# Mutations in a minibinder against an Actinomycetes thioesterase domain-containing protein

The target was a thioesterase domain-containing protein from Actinomycetes, or possibly one domain of it.

Target sequence: MSTDAGELRDLLESGALSAGLGETMGIEITEATAERVVGRMPVEGNRQPFGLLHGGASCVLAESLGSIGSSIHAHGFDRIAVGIEINATHHRSAVEGHVTGVATPVHLGRTLSTWEIVITDDQGRKVCTSRLTCMLRDKPNGASQGT

Starting binder: GHYHHKNGDYDLEIELKPNGLIIVYLNTKNSSEETMKKILEEVRKVVKELARKAEDKSALRILLIAKGLNLEQTDQVVAVATEAIEEVKAEQ

Co-folded model of the target and the binder:
């Protein structure tokens, strides 16, 4: 794991892809770069009481994708990313199959990382649009490792 | 199934998981047109070789994890890798 590619793998496994909620909800990441993160989520298992995809589940997908993007960006500064704000607008119900989220950067700074996420159904129709802002922070145990 | 090639321009690692997931790890320092051509050719060749070793070829799928590529270059790598597994699936 000492290669540059191995460092990217370690980053994602330690911080974003190993999140328990994403696994529980069936979130699967298909692309993860500093310029775009793509993932999908099944409707089944994530339904609201009337049988449609839960709006909150879309928010979790959006948070996951934007957090991965922010974490990749923060890694370049030897920092971590912590989500501090998310908003979402739900445009269309999803009833079956999967939804796909595509996260792209809006702002990549040294202290803030803002991503836009568009979630579509299997026909490409917009289900949800979202924006996630993360704050970049110093790693918690860098100074105390020797104690 | 594991492949690793590192040089001064890029670091490429490709892994076939037991569940059919092929992970392409790519960190590019120099993404010139010439370098991208080499990367795409290498990805296509290796993904094909690894995909042929998969126990359940219907379960093959791609995950790209990359740094140093713009969106167009990222699309090219995903497209080449995806095309490679689809060719292997069609061989059945």
């Amino acid at each position: 794991m000492s290669t540059d590619a191995g460092e990217l793998r370690d980053l994602l496994e330690s911080g974003a892809l190993s999140a328990g909620l994403g696994e529980t909800m069936g979130i699967e990441i298909t692309e993860a770069t500093a310029e775009r993160v793509v993932g999908r989520m099944p409707v089944e298992g994530n339904r609201q009481p009337f049988g449609l995809l839960h709006g909150g589940a879309s928010c979790v997908l959006a948070e996951s994708l934007g957090s991965i993007g922010s974490s990749i960006h923060a890694h370049g500064f030897d920092r971590i990313a912590v989500g501090i704000e998310i908003n979402a607008t739900h445009h269309r119900s999803a009833v079956e199959g999967h939804v796909t989220g595509v996260a792209t950067p809006v702002h990549l700074g040294r202290t803030l990382s803002t991503w836009e996420i568009v979630i579509t159904d299997d026909q490409g129709r917009k289900v949800c649009t979202s924006r996630l802002t993360c704050m970049l922070r110093d790693k918690p145990n860098g100074a105390s490792q020797g104690t | 199934g594991h492949y690793h090639h590192k040089n001064g321009d890029y670091d490429l690692e490709i892994e076939l998981k037991p569940n059919g997931l092929i992970i392409v790890y790519l960190n590019t320092k120099n993404s010139s047109e010439e370098t991208m051509k080499k990367i795409l050719e290498e990805v296509r060749k290796v993904v094909k070789e690894l995909a042929r070793k998969a126990e359940d070829k219907s379960a093959l799928r791609i995950l790209l994890i990359a740094k140093g590529l713009n969106l167009e270059q990222t699309d090219q790598v995903v497209a080449v890798a995806t095309e490679a597994i689809e060719e292997v699936k069609a061989e059945q």

Every structure and outcome here reflects how a prediction model saw the interface, and none was measured in a lab.

## Histidine 2 to glutamate and lysine 67 to tyrosine

In the starting binder, His2 on strand 1 had no consistent partner, and Lys67 on strand 4 lay against target Leu8. Predicted affinity increased with the two mutations, so this mutant became the reference, the design on which further mutants were built and judged.

Glu2 formed a salt bridge with target Arg9, and Tyr67 touched target Met1 and Ile72. Either the charge pair or the aromatic ring on a nonpolar patch could have been responsible.

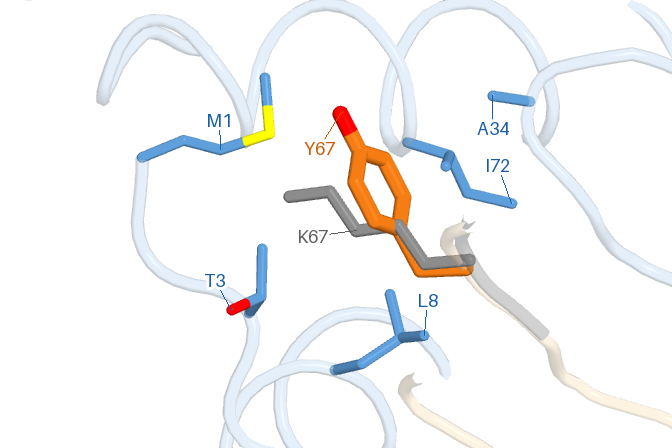
Lysine 67 to tyrosine, with the old side chain in gray, the new one in orange, and target residues including Met1, Leu8 and Ile72 in blue. Here and below, any dashes link polar atoms that lie close in one sampled model; the discussion ignores those that don't recur across predictions.

## Tyrosine 25 to phenylalanine

This mutation removed the hydroxyl from Tyr25, a strand 3 residue resting on target Arg9. The mutant was expected to be a weaker binder and was dropped.

Phe25 touched target Ala5, Leu8 and Arg9, but the binder's Asp11 lost its hydrogen bond to the Ala5 backbone, and Tyr67 left target Met1. These indirect shifts may have outweighed the new packing.

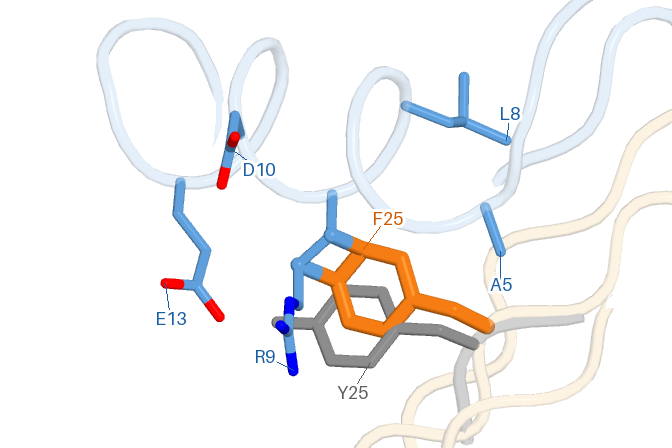
Tyrosine 25 to phenylalanine, beside target Ala5, Leu8 and Arg9.

## Leucine 69 to methionine and asparagine 70 to tyrosine

Leu69 and Asn70, in the binder's loop before helix 2, only grazed target Glu35. Replacing both was predicted to be severely damaging, and the reference stood.

The mutant could not be placed on the target with confidence. Such light original contacts did not explain this, though the loop may have helped position strand 4 and helix 2.

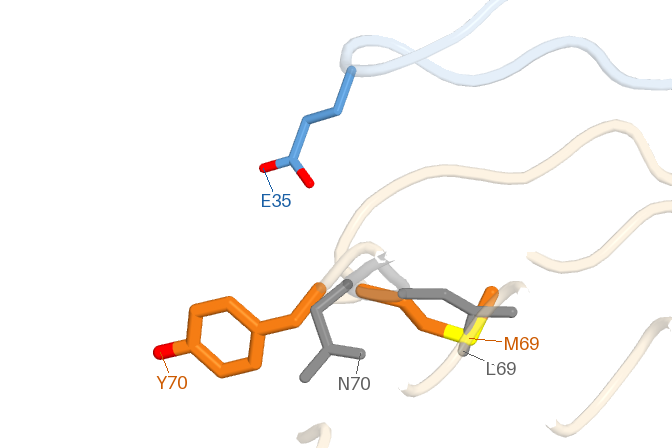
Leucine 69 to methionine and asparagine 70 to tyrosine, near target Glu35.

## Tyrosine 25 to phenylalanine and alanine 66 to methionine

Tyr25 leaned on target Arg9, while Ala66 on strand 4 shared a backbone hydrogen bond with target Ala32. With both replaced, predicted affinity decreased sharply, and neither mutation was kept.

No reliable binding arrangement emerged. Phe25 alone had done less harm, which suggested that methionine added trouble, perhaps by crowding the paired binder and target strands.

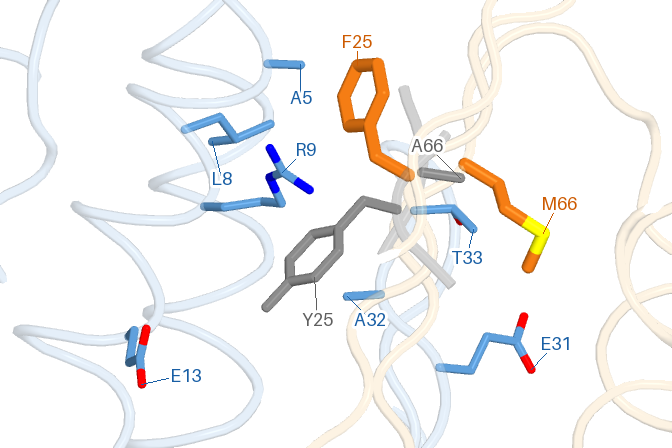
Tyrosine 25 to phenylalanine and alanine 66 to methionine, with target Leu8, Arg9, Ala32 and Thr33.

## Isoleucine 62 to leucine and isoleucine 65 to valine

On binder strand 4, Ile62 brushed target Ile29 and Thr30, and Ile65 sat against target Leu8, Leu12 and Leu17. This pair of mutations was predicted to be advantageous, and both entered the reference.

Leu62 remained marginal, while Val65 contacted target Leu8 and Ala32, and the binder's Leu63 reached target Leu12. Valine keeps the beta branching that suits a strand, and its smaller size may have let the strand settle more snugly. Neither mutation was tested alone, however.

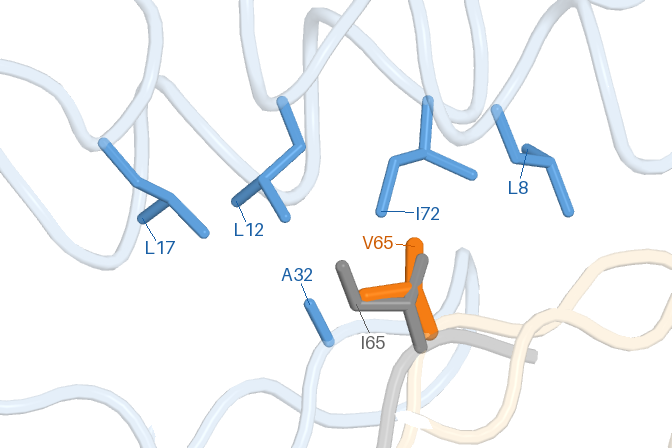
Isoleucine 65 to valine, among target Leu8, Leu12, Leu17 and Ala32.

## Threonine 28 to valine

Thr28 on binder strand 3 made no lasting contact with the target. Valine left predicted affinity about the same and was not adopted. It found no partner either, so exchanging a hydroxyl for a methyl group here probably meant little to the interface.

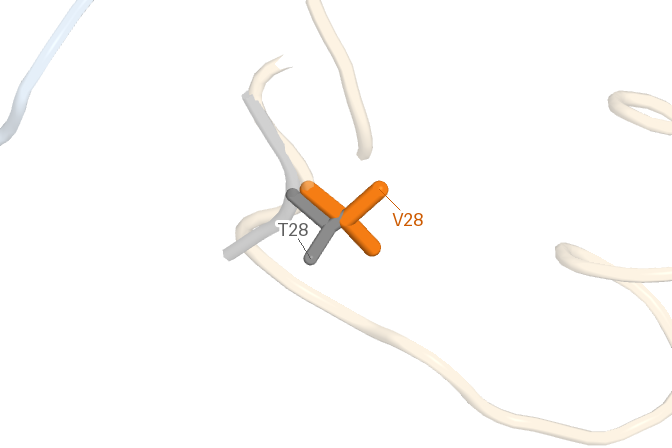
Threonine 28 to valine, with no target residue close enough to draw.

## Alanine 66 to tyrosine and leucine 71 to histidine

Ala66 paired with the backbone of target Ala32. Leu71 on helix 2 lay against target Glu35 and Arg36, and its backbone hydrogen-bonded to Glu35. The double mutant was expected to be a far weaker binder and was discarded.

Its placement was too uncertain for contacts to be read. A large ring beside the strand pairing, a more polar residue on the helix, or both could have been at fault.

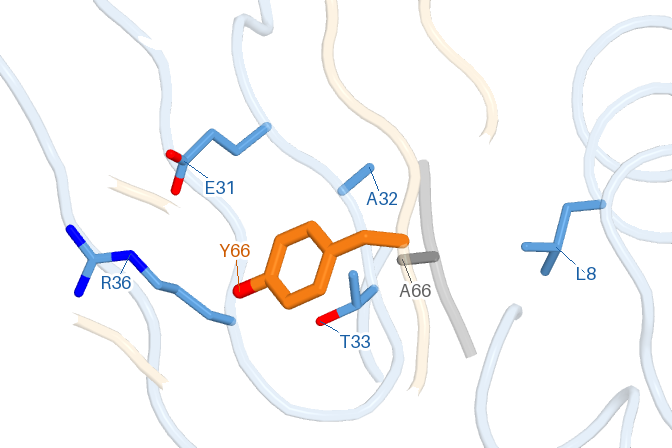
Alanine 66 to tyrosine, near target Glu31, Ala32 and Thr33.

## Glutamate 13 to leucine

The binder's Glu13, on strand 2, formed a salt bridge with target Arg9. Leucine was predicted to be tolerated, without a gain, so the reference kept glutamate.

Leu13 rested against Arg9, while the binder's Glu2 took up a salt bridge to that arginine, possibly compensating for the lost charge pair.

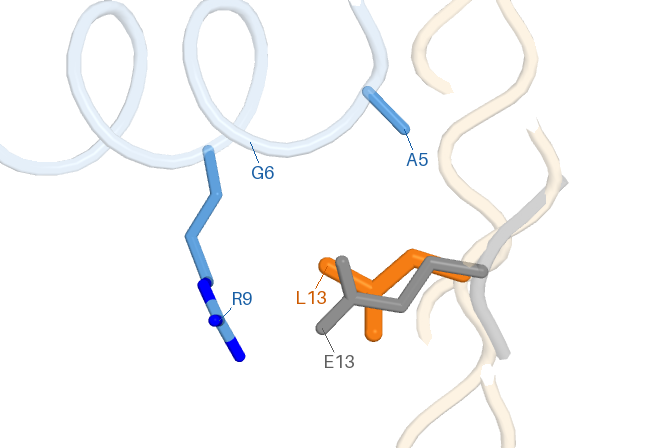
Glutamate 13 to leucine, facing target Ala5, Gly6 and Arg9.

## Leucine 64 to threonine and alanine 66 to phenylalanine

Both positions belonged to the strand pairing: Leu64 made backbone hydrogen bonds with target Thr30 and Ala32, and Ala66 with Ala32. A large decrease in predicted affinity followed the mutations, and they were set aside.

There was no trustworthy model of the complex. Both new residues could in principle make the same backbone bonds, so the likely cause lay in side-chain fit, whether phenylalanine's bulk or the loss of leucine's packing.

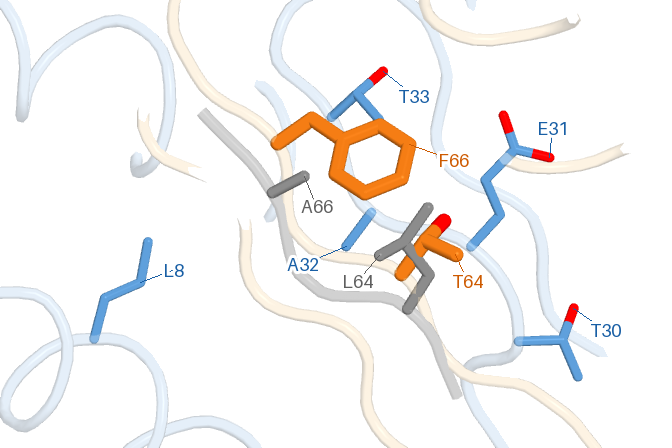
Leucine 64 to threonine and alanine 66 to phenylalanine, along target Thr30, Glu31, Ala32 and Thr33.

## Alanine 66 to methionine

Here Ala66, the backbone partner of target Ala32, was changed alone. Methionine was predicted to be highly damaging, and alanine stayed.

Met66 kept the hydrogen bond and added contact with target Thr33, but Thr74 on binder helix 2 lost touch with target Glu31. The longer side chain may have wedged the helix away from the target.

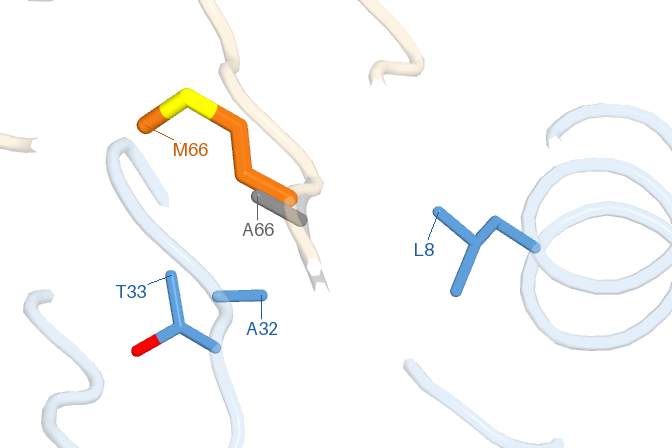
Alanine 66 to methionine, beside target Leu8, Ala32 and Thr33.

## Tyrosine 67 to glutamate and leucine 71 to proline

In the reference, Tyr67 touched target Leu8 and Gly76, and Leu71 engaged target Glu35 and Arg36. Predicted affinity decreased steeply for this mutant, which was not retained.

Glu67 only skimmed target Thr3, Leu8 and Ile72, and Pro71 hardly reached Glu35 and Arg36. A carboxylate suits a nonpolar patch poorly, and proline lacks the amide hydrogen that probably bonded to Glu35. Either could have caused the loss.

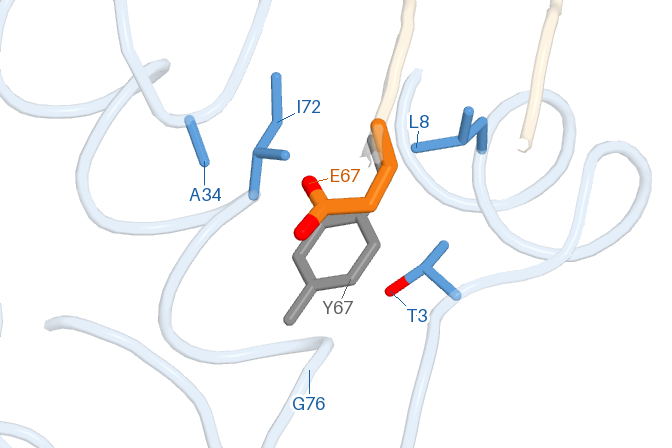
Tyrosine 67 to glutamate, with target Thr3, Leu8, Ile72 and Gly76.

## Tyrosine 25 to phenylalanine, with Leu62 and Val65 present

By now the binder's Tyr25 contacted target Leu8, Arg9 and Leu12. On this background, phenylalanine was predicted to be tolerated but no better, and tyrosine remained.

Phe25 touched the same three residues, suggesting that the ring did the packing. The earlier penalty for this mutation apparently depended on the surrounding interface.

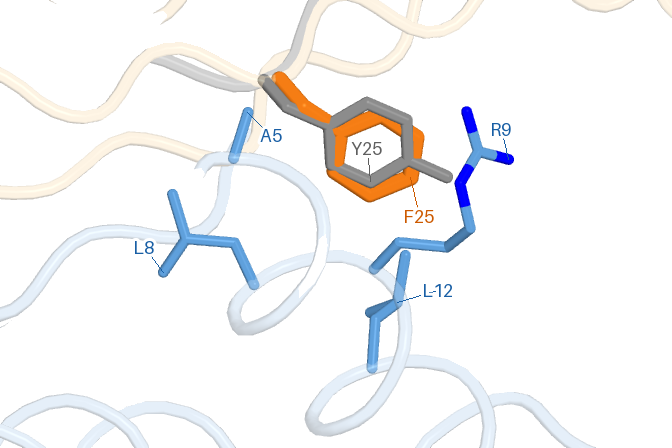
Tyrosine 25 to phenylalanine, against target Leu8, Arg9 and Leu12.

## Glutamate 13 to aspartate

This mutation shortened the binder's Glu13, which was salt-bridged to target Arg9. The mutant was expected to bind about as well as the reference and did not replace it.

Asp13 preserved the bridge and also touched target Ala5. Arginine's long, flexible side chain probably accommodated either acid.

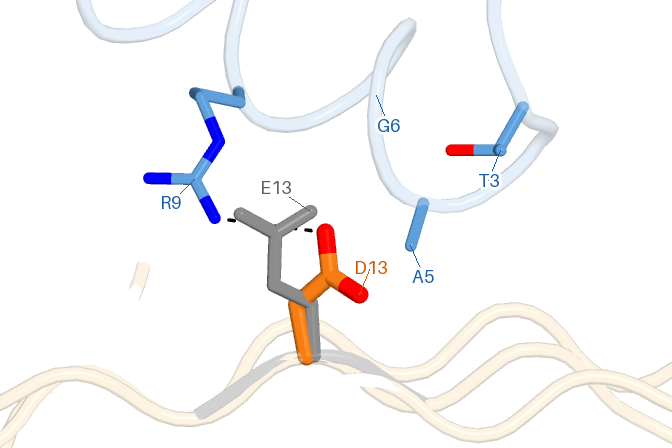
Glutamate 13 to aspartate, near target Ala5 and Arg9.

## Tyrosine 67 to isoleucine

The binder's Tyr67 spanned target Leu8 and Gly76. With isoleucine in its place, predicted affinity decreased, so tyrosine was kept.

Ile67 held on to Leu8 but no longer met Gly76. Being hydrophobic was seemingly not enough here without the ring's reach.

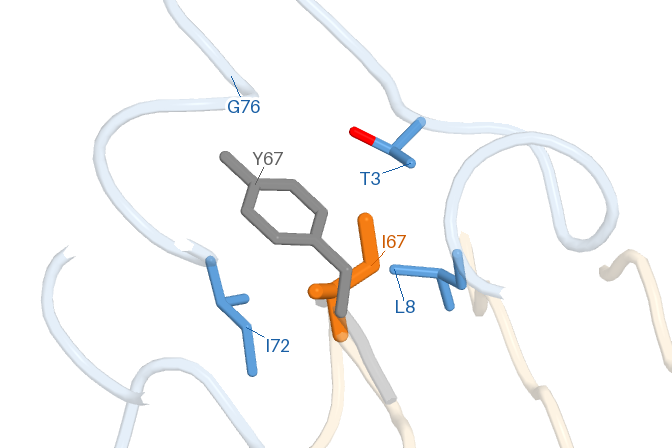
Tyrosine 67 to isoleucine, with target Leu8, Ile72 and Gly76.

## Leucine 63 to phenylalanine

Leu63 on binder strand 4 nestled against target Leu12, Ile29 and Thr30. The phenylalanine mutant was expected to be a much weaker binder and was rejected.

Phe63 kept those partners and added target Glu31 and Ala32, but the binder's Val65 lost its own contact with Ala32. The ring was probably too large for the space, gaining contacts at its neighbor's expense.

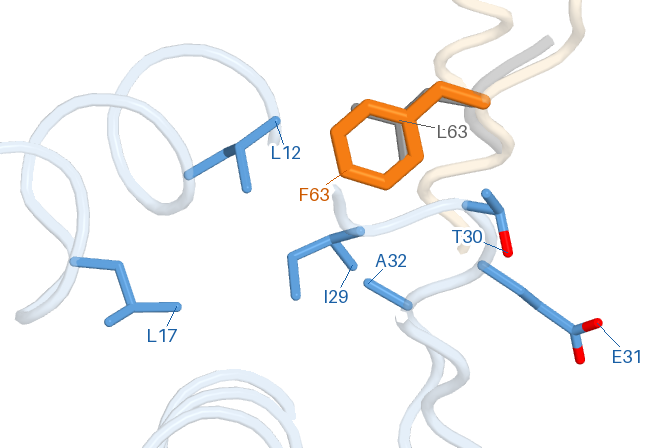
Leucine 63 to phenylalanine, among target Leu12, Ile29, Thr30, Glu31 and Ala32.

## Alanine 66 to leucine

This mutation put a branched side chain where Ala66 hydrogen-bonded to the backbone of target Ala32. It was predicted to be very damaging, leaving the reference unchanged.

Like methionine, Leu66 retained the bond and touched target Thr33. Contacts were even gained elsewhere, so they did not account for the result. Still, every mutant with a larger residue at 66 had fared badly, which pointed to a size limit.

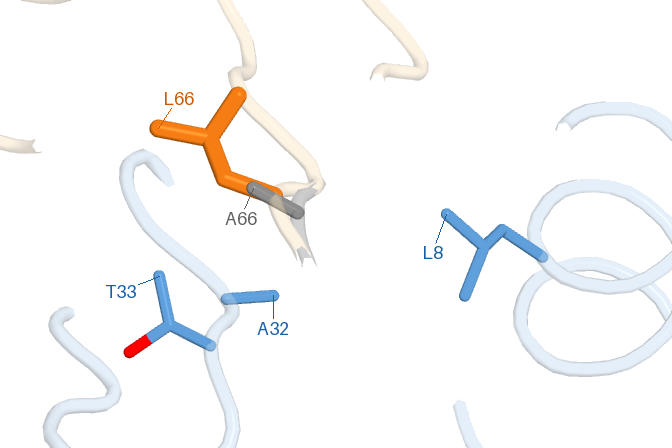
Alanine 66 to leucine, beside target Leu8, Ala32 and Thr33.

## Asparagine 27 to alanine

Asn27 on binder strand 3 lay against Asp4 in the target's N-terminal loop. Trimming it to alanine increased predicted affinity, and this mutant became the reference.

Ala27 touched target Thr3 as well as Asp4. A methyl group may have let the loop approach more closely, without the cost of stripping water from a polar amide.

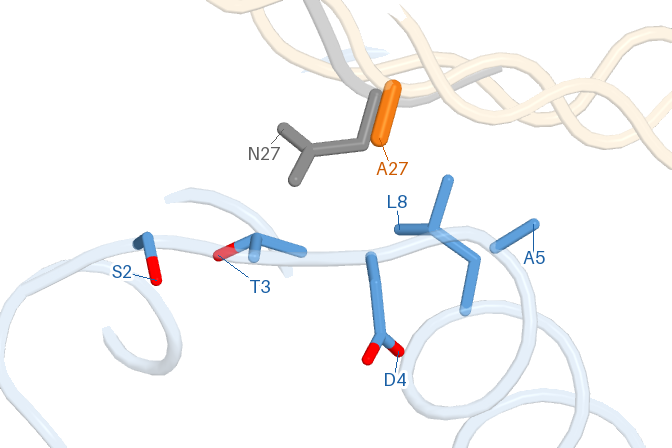
Asparagine 27 to alanine, next to target Thr3, Asp4 and Ala5.

## Glutamate 13 to glutamine and leucine 69 to arginine

The binder's Glu13 paired with target Arg9, while Leu69 made only glancing contact with target Glu35. Together the mutations were predicted to be damaging, and neither was carried forward.

Gln13 touched target Ala5 and had no salt bridge. Arg69 scarcely met Glu35, and the binder's Leu71 lost its backbone hydrogen bond to that residue. Since leucine had been tolerated at 13 on an earlier background, a disturbed loop was a plausible cause, though the two effects were not separated.

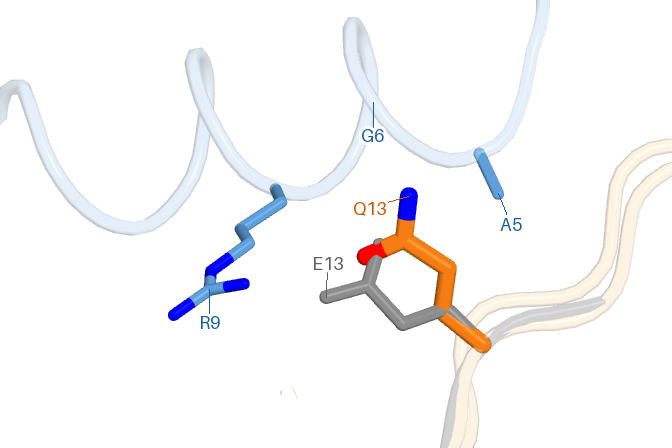
Glutamate 13 to glutamine, facing target Ala5, Gly6 and Arg9.

## Leucine 64 to glutamate and threonine 74 to lysine

Leu64 bonded to the backbone of target Thr30 and Ala32, and Thr74 on helix 2 rested on target Glu31. Making both positions charged decreased predicted affinity drastically, and the reference held.

The prediction did not settle on a credible complex. Partly burying charges beside the paired strands may have been costly, but neither mutation could be singled out.

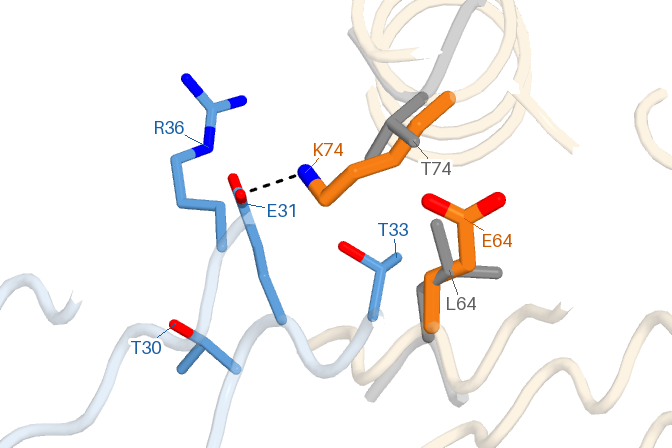
Leucine 64 to glutamate and threonine 74 to lysine, with target Thr30, Glu31, Thr33 and Arg36.

## The final design and what the target wants

The best design combined histidine 2 to glutamate, asparagine 27 to alanine, isoleucine 62 to leucine, isoleucine 65 to valine and lysine 67 to tyrosine. Its interface was modelled with confidence, and it was expected to be a far stronger binder than the start.

Final binder: GEYHHKNGDYDLEIELKPNGLIIVYLATKNSSEETMKKILEEVRKVVKELARKAEDKSALRLLLVAYGLNLEQTDQVVAVATEAIEEVKAEQ

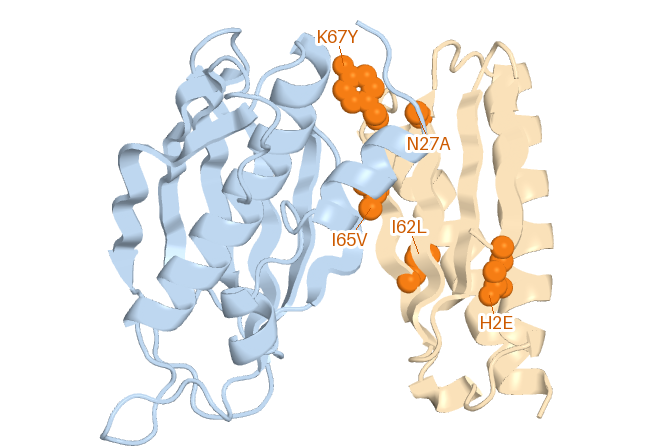
The final complex, with the target in pale blue, the binder in pale orange, and side chains that differ from the start as orange spheres.

Above all, the predictions favored a binder strand paired with target Thr30 and Ala32 through the backbones of Leu64 and Ala66. Along it they preferred modest aliphatic side chains, Leu63 toward target Leu12 and Ile29 and Val65 toward target Leu8, followed by a small alanine at 66 and a tyrosine ring at 67.

On one flank, they favored an aromatic ring at binder position 25 against the target's N-terminal helix, alanine at 27 beside target Thr3 and Asp4, and acidic residues near target Arg9. The binder's Glu13 and Glu15 supplied that charge in the final design, although position 13 accepted alternatives. On the other flank, Leu71 and Thr74 covered target Glu35, Arg36 and Glu31. Salt bridges from binder Lys6, Arg61 and Asp75 to target Asp4, Glu28 and Arg36, respectively, were also modelled but never probed by mutation.

The predictions most clearly disfavored extra bulk at 63 or 66, even when it added contacts, and more mildly the loss of the ring at 67. Mutations at 64, 69, 70, 71 and 74 also appeared risky, though that evidence came only from double mutants.